# A nanobody against a Streptomyces acyl carrier protein

The surface that the nanobody covers on this Streptomyces acyl carrier protein is mostly helical, with exposed hydrophobic side chains set among polar and charged ones.

Target: MIEDIVSAVVGRPVAAEDNFYDLGGTSLQAIRICTRIRKEAGVRISPEALFNSENIGEFAAAVAELRHAS

Starting binder: QVQLQESGGGLVQAGGSLRLSCAASGRTSNILALGWFRQAPGKEREFVATVDWNSNDIVYADFVKGRFTLSRDNAKNMVYLQMNSLKPEDTAVYYCGALSQSYVGGKRRVDYYWGQGTQVTVSS

Backbone model:
Amino acid sequence: MIEDIVSAVVGRPVAAEDNFYDLGGTSLQAIRICTRIRKEAGVRISPEALFNSENIGEFAAAVAELRHAS
Amino acid sequence: QVQLQESGGGLVQAGGSLRLSCAASGRTSNILALGWFRQAPGKEREFVATVDWNSNDIVYADFVKGRFTLSRDNAKNMVYLQMNSLKPEDTAVYYCGALSQSYVGGKRRVDYYWGQGTQVTVSS
């Protein structure tokens, strides 16, 4: 789910070990990703979490934790 | 770091218009995106609109539906939110928010910086 959302917004396949900054991810893409996560999963997560995560897998784990806490 | 000053809020009747302004100062060269969020009483802060500082591309929240227009004055480091066709459910504190980068211990970090907010009240 999270990897698919990131891949769709970035416009290329992404893997759990990819780093969003190293992929060339932009602030607009990060905002779009977080907006889709809010809409599709009901989880509020901020764009800085995506930029500051070591990789997409770490970001996905953060989303999953917030989903359980809701 | 980055400092943000909002203005332009107020009381307006439903169907009316307001124009919000946000002035950015401080380390504005590190801004990645600048835009608007809002928080209604008893609700979480929600995204409204933002502009990417490098590309000038703009994203709007779905609820905007063409009623709000974000614009930018690069020479003054300002963004504006023109709010038309206002509804009572638009009542909220509107925050200017900057997504900005910095380096901590040689590592790149990205954080949001917020203004103090400006109240928008839409009466029926």
């Amino acid at each position: 789910m999270i990897e698919d959302i990131v891949s769709a917004v970035v416009g290329r396949p992404v893997a759990a070990e990819d780093n969003f900054y190293d992929l060339g991810g932009t602030s607009l893409q990060a905002i779009r990703i977080c907006t889709r996560i809010r809409k599709e999963a009901g989880v509020r997560i901020s764009p800085e979490a995506l930029f500051n995560s070591e990789n997409i897998g770490e970001f996905a784990a953060a989303v999953a934790e917030l989903r359980h806490a809701s | 770091q980055v400092q943000l000053q909002e203005s332009g809020g107020g009381l307006v009747q439903a169907g009316g218009s307001l124009r919000l302004s946000c002035a950015a100062s401080g380390r504005t060269s590190n801004i990645l995106a600048l835009g608007w969020f809002r928080q209604a009483p008893g609700k979480e802060r929600e995204f409204v609109a933002t502009v990417d500082w490098n590309s000038n591309d703009i994203v709007y929240a779905d609820f905007v539906k063409g009623r709000f227009t974000l614009s930018r004055d690069n020479a003054k480091n300002m963004v504006y939110l023109q709010m038309n066709s206002l509804k009572p459910e638009d009542t909220a504190v509107y925050y200017c928010g900057a997504l900005s980068q910095s380096y901590v211990g040689g590592k790149r970090r990205v954080d949001y910086y917020w203004g103090q907010g400006t109240q928008v009240t839409v009466s029926s």

All structures and outcomes here come from computation, and no affinity is measured. Residues are numbered sequentially along each chain, without an antibody numbering scheme.

One target helix presents S27, L28, I31 and R32, which face the binder's CDR2 and its neighbours. Target Y21, P47, E48, F51 and N52 meet CDR3, while target K39 and R44 form salt bridges with the framework. Each candidate carries one substitution in the binder and is compared with the baseline, the best design so far.

## Around target S27 and L28

Problem: Binder L99, in CDR3, packs against target S27 and F51. Would L99G likely compromise the binder's hold on the target?

Solution: Yes, the predicted hold is far weaker, so leucine stays. No reliable pose emerges. Glycine removes the side chain and loosens the backbone, probably leaving a gap beside the target's aromatic ring.

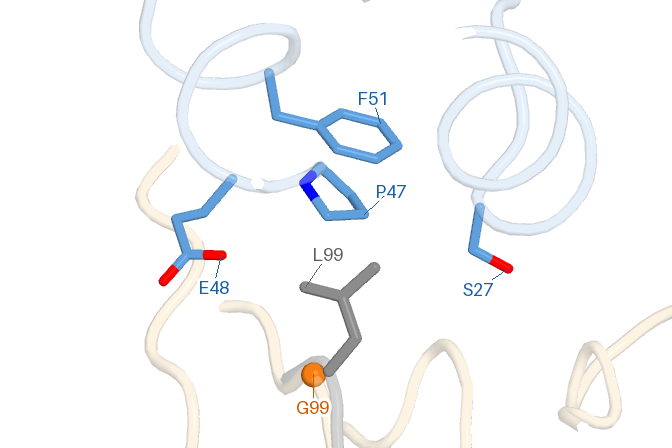
L99G is laid onto the earlier design's pose near target S27, P47, E48 and F51, with the old side chain gray, the new one orange and target residues blue. Throughout, dashed lines are the polar contacts of just the one model drawn; the description keeps to bonds found in a majority of the models.

Problem: Take the same leucine, against target S27 and F51. Would you expect L99I to destabilise the complex?

Solution: Yes, the complex is likely less stable, and its pose is uncertain. Isoleucine is just as large and hydrophobic but branches nearer the backbone, so shape seems to matter here. The baseline stands.

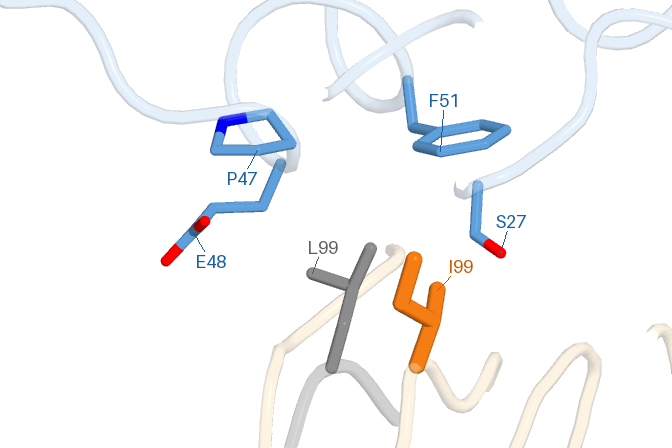
L99I is shown with target S27, P47, E48 and F51.

Problem: Binder D52, in CDR2, hydrogen-bonds to target S27 and rests against L28. Does D52K make the binder stick better?

Solution: No, predicted binding is much worse, with no dependable pose, and D52 stays. Lysine reverses the charge and cannot accept a hydrogen bond, which probably costs the link to the target's serine.

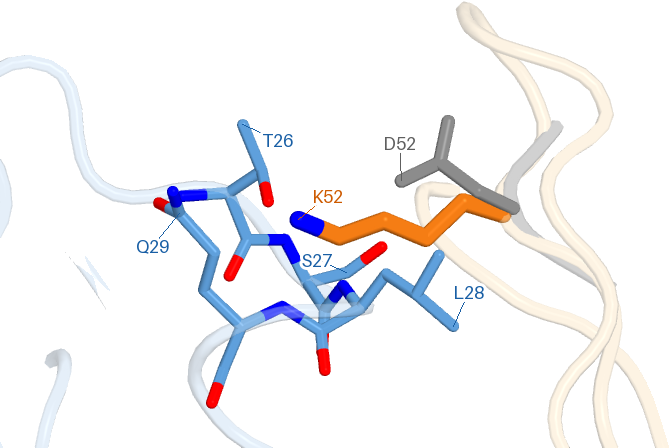
D52K is laid onto the earlier design's pose beside target T26, S27, L28 and Q29.

Problem: Binder I58, also in CDR2, only grazes target L28. Is the effect of I58K on affinity enhancing, neutral or detrimental?

Solution: Neutral, by prediction, so the baseline is unchanged. Lysine grazes the same leucine. A position this peripheral can apparently take a charge at little cost.

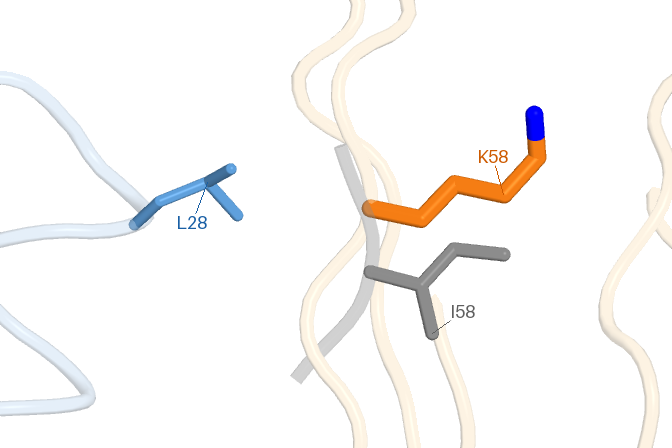
I58K is shown with target L28.

Problem: Return to binder D52, with its hydrogen bond to target S27 and packing on L28. Is D52L worth making?

Solution: Probably not; binding is predicted to fall sharply, and the candidate is dropped. The pose is unresolved. Leucine has roughly aspartate's outline without its polarity, so hydrophobic contact alone seems a poor replacement.

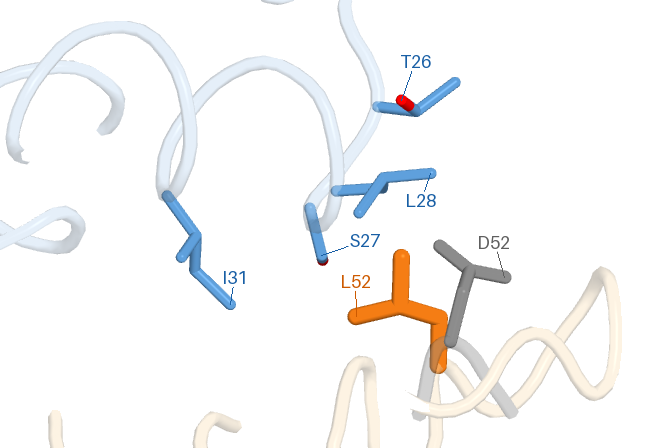
D52L is shown with target T26, S27, L28 and I31.

## Along the helix toward target R32

Problem: Binder A33, in CDR1, lies at the edge of contact with target S27. Does A33L give a better or a worse binder?

Solution: A worse one, as modelled, and it is set aside. No convincing pose is found. Alanine's light contact need not mean spare room, and leucine may crowd the target helix or neighbouring binder residues.

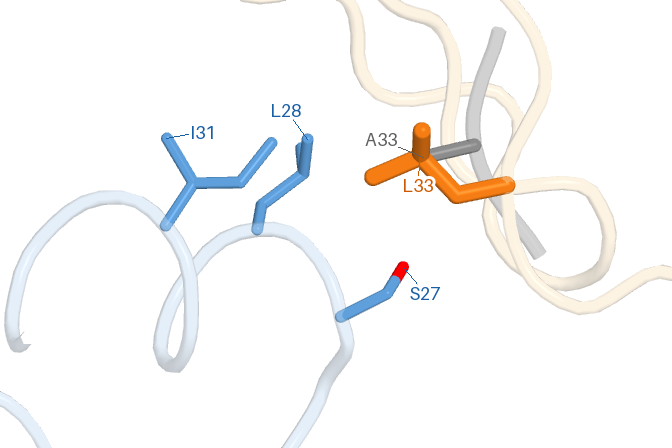
A33L is shown with target S27, L28 and I31.

Problem: Binder V59, in CDR2, packs against target L28 and R32. Would V59L be likely to compromise the hold?

Solution: Unlikely; the predicted hold tightens greatly, and this candidate becomes the baseline. Leucine keeps both partners and also reaches target I31. Elsewhere, binder E44 gains a salt bridge to target R38. The longer side chain probably fills out the hydrophobic contact along the helix, and the added charge pair may help.

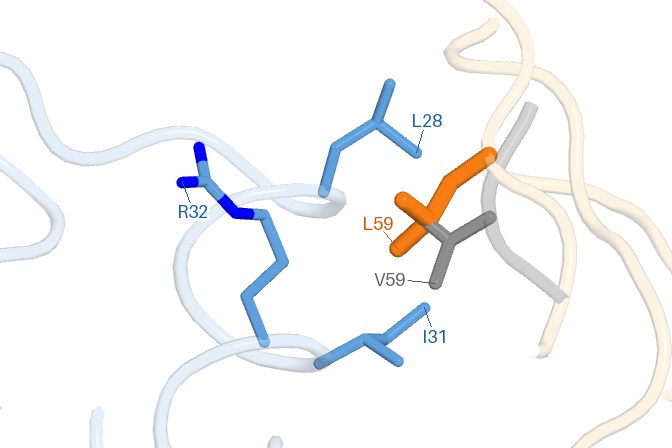
V59L is shown with target L28, I31 and R32.

## From target Y21 and F51 across to L28

Problem: Binder V110, in CDR3, packs on target E48 and F51, and its backbone hydrogen-bonds to N52. Should we expect V110K to destabilise the complex?

Solution: Yes, the complex is likely much less stable, so valine stays. Lysine keeps the F51 and N52 contacts and both packs and hydrogen-bonds with target Y21, but leaves E48. Binder R109 now meets target N52, and binder D111 sits close to the like-charged target E48. That repulsion, or a charge placed against F51, may outweigh the new contacts.

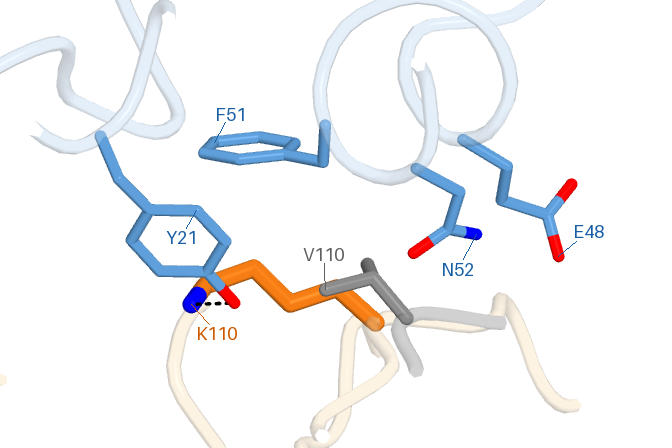
V110K is shown with target Y21, E48, F51 and N52.

Problem: Binder V51, in CDR2, has only a glancing contact with target L28. Does V51I help the binder stick?

Solution: No, predicted binding stays roughly where it was, and the baseline is kept. Isoleucine is equally marginal, so its extra carbon probably adds nothing to the interface. A backbone hydrogen bond appears between binder R45 and target R44, without evident benefit.

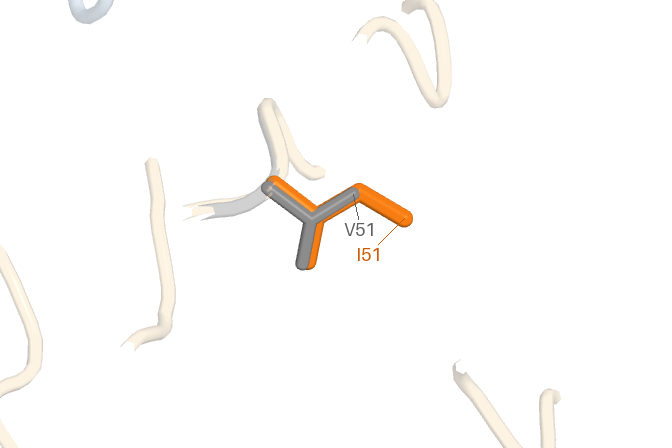
V51I is shown with no target residue close enough to be drawn.

Problem: Binder D52 still hydrogen-bonds to target S27 and packs on L28. How would you classify D52T: enhancing, neutral or detrimental?

Solution: Strongly detrimental in the prediction, with no trustworthy pose, so it is not adopted. Threonine can form hydrogen bonds, but its short, neutral side chain apparently cannot stand in for a carboxylate.

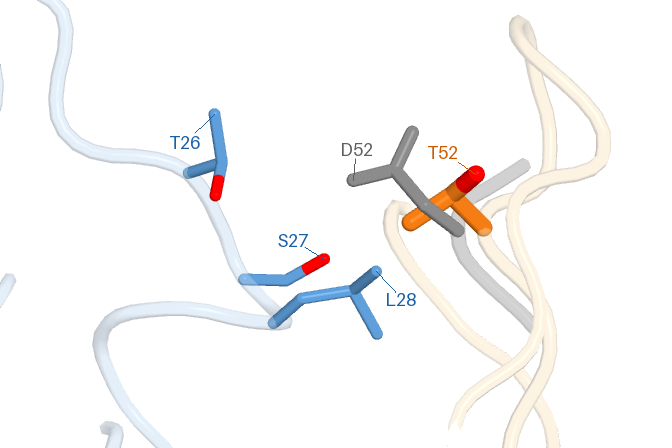
D52T is shown with target T26, S27 and L28.

Problem: Binder Q101, in CDR3, hydrogen-bonds to target Y21. Is Q101I worth a try?

Solution: Probably, yes. A gain in binding is predicted, and I101 joins L59 in the baseline. Isoleucine packs against the tyrosine instead. Binder R108 gains a hydrogen bond to target N19 and a salt bridge to D22, and binder R45 makes a backbone hydrogen bond to target R44, while binder V110 loses its packing on target E48. Covering the ring may be worth more than an exposed hydrogen bond, though the new R108 contacts could also contribute.

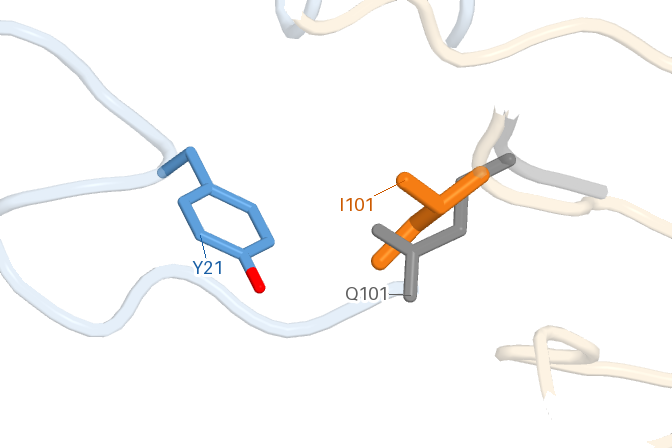
Q101I is shown with target Y21.

Problem: Consider again binder D52, bonded to target S27 and resting on L28. Does D52Y make a better or a worse binder?

Solution: A far worse one is predicted, and aspartate remains. The candidate has no well-defined pose. Like the earlier replacements, tyrosine lacks a negative charge, and its ring may also be hard to accommodate.

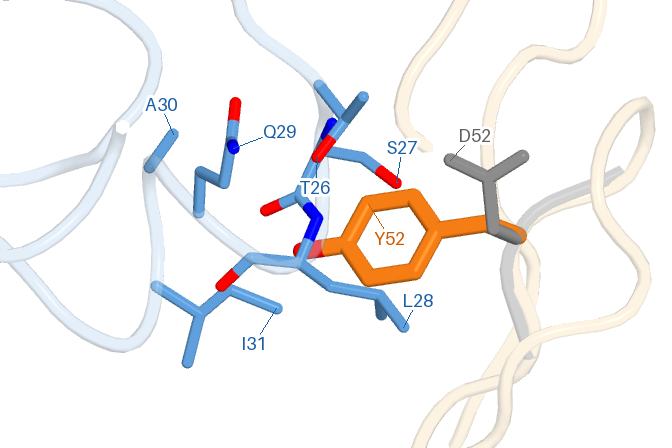
D52Y is laid onto the earlier design's pose beside target T26, S27, L28, Q29, A30 and I31.

## Beside target E48 and S27

Problem: Binder Y112, in CDR3, packs on target P47 and E48 and makes a backbone hydrogen bond to E48. Would Y112D likely compromise the hold?

Solution: Yes, the modelled hold weakens severely, so tyrosine stays. Aspartate still touches target E48, now bringing like charges together, and loses P47 and the hydrogen bond. Binder V110 regains target E48, but binder L99 leaves target S27 and F51, and binder R108 loses its bond to target N19. Repulsion and the missing ring probably unsettle much of CDR3.

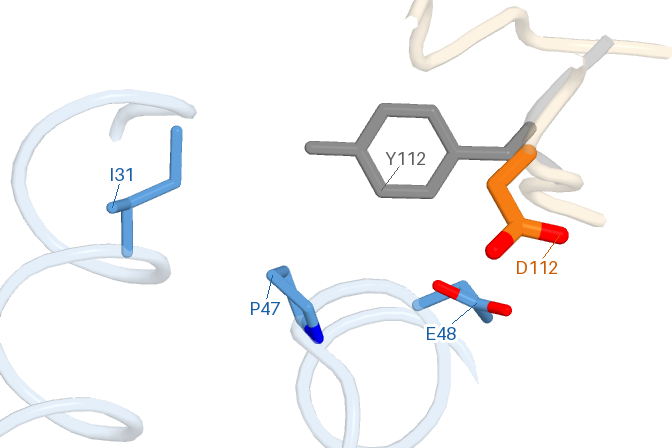
Y112D is shown with target I31, P47 and E48.

Problem: Binder A33 still just brushes target S27. Would you expect A33G to destabilise the complex?

Solution: No, the complex is likely stabilised, and G33 enters the baseline. Glycine itself scarcely contacts the serine, but neighbouring binder L32 recovers the backbone hydrogen bond to target S27 that it had in the starting design. Together with A33L, this suggests that less bulk lets CDR1 settle against the target.

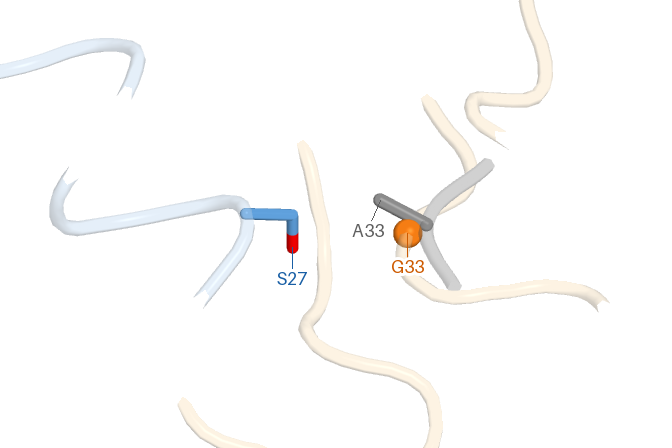
A33G is shown with target S27.

Problem: Binder D111, in CDR3, sits near target E48, and both are negative. Does D111H make the binder stick better?

Solution: No, computed binding is about the same, so D111 stays. Histidine removes the like-charge pairing but makes little contact with the glutamate. The repulsion may be mild here, perhaps screened by water.

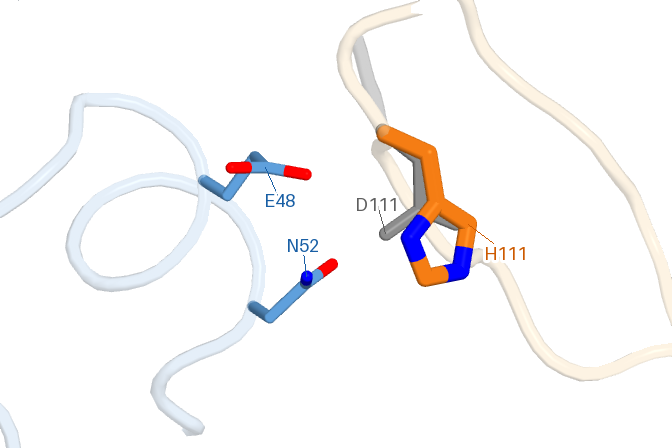
D111H is shown with target E48 and N52.

Problem: Binder D57, in CDR2, makes only faint contact with target L28. Is D57M enhancing, neutral or detrimental?

Solution: The predicted effect is neutral, and the baseline stands. Methionine hardly reaches the leucine either, so its hydrophobicity probably goes unused.

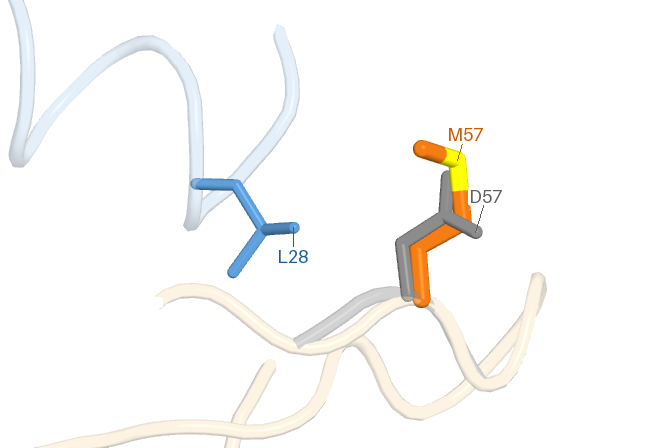
D57M is shown with target L28.

Problem: Binder D52 keeps its hydrogen bond to target S27 and its packing on L28. Is D52E worth making?

Solution: Not for binding; little change is expected, and D52 is retained. Glutamate packs on target T26, S27 and L28, hydrogen-bonds to S27, and also bonds to the backbone of S27 and L28. These residues begin a helix, where free backbone NH groups suit a negative charge. That would explain why either acid serves while lysine, leucine, threonine and tyrosine do not.

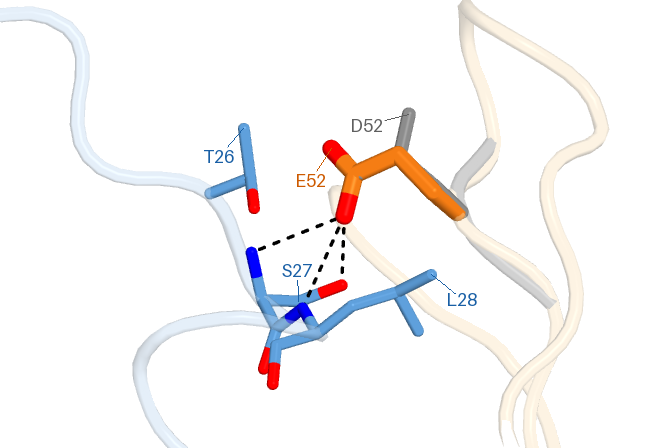
D52E is shown with target T26, S27 and L28.

## The whole interface

The best design carries A33G/V59L/Q101I. It is predicted to bind far better than the starting nanobody, and its interface is modelled with confidence.

Final binder: QVQLQESGGGLVQAGGSLRLSCAASGRTSNILGLGWFRQAPGKEREFVATVDWNSNDILYADFVKGRFTLSRDNAKNMVYLQMNSLKPEDTAVYYCGALSISYVGGKRRVDYYWGQGTQVTVSS

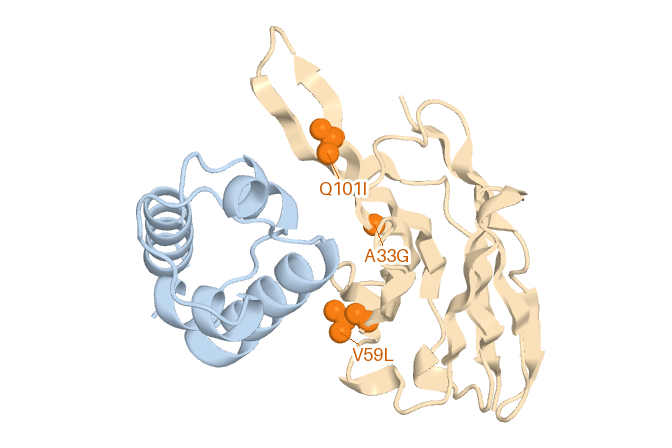
The final complex is shown with the target pale blue, the binder pale orange and the side chains that differ from the start as orange spheres.

Along the first contact helix, the predictions favor a carboxylate at binder position 52 facing target S27, leucine at 59 spanning target L28, I31 and R32, and glycine at 33, which seems to leave room for the neighbouring backbone hydrogen bond. In CDR3 they favor leucine at 99 and valine at 110 against target F51, isoleucine at 101 against target Y21, and tyrosine at 112 over target P47 and E48. Salt bridges from binder E44, D62 and R108 surround these contacts, though no candidate tests them directly.

The predictions argue against losing the acid at 52, adding bulk at 33, shrinking or reshaping the leucine at 99, and placing lysine at 110 or aspartate at 112. The substitutions tried at peripheral binder positions 51, 57, 58 and 111 make little predicted difference.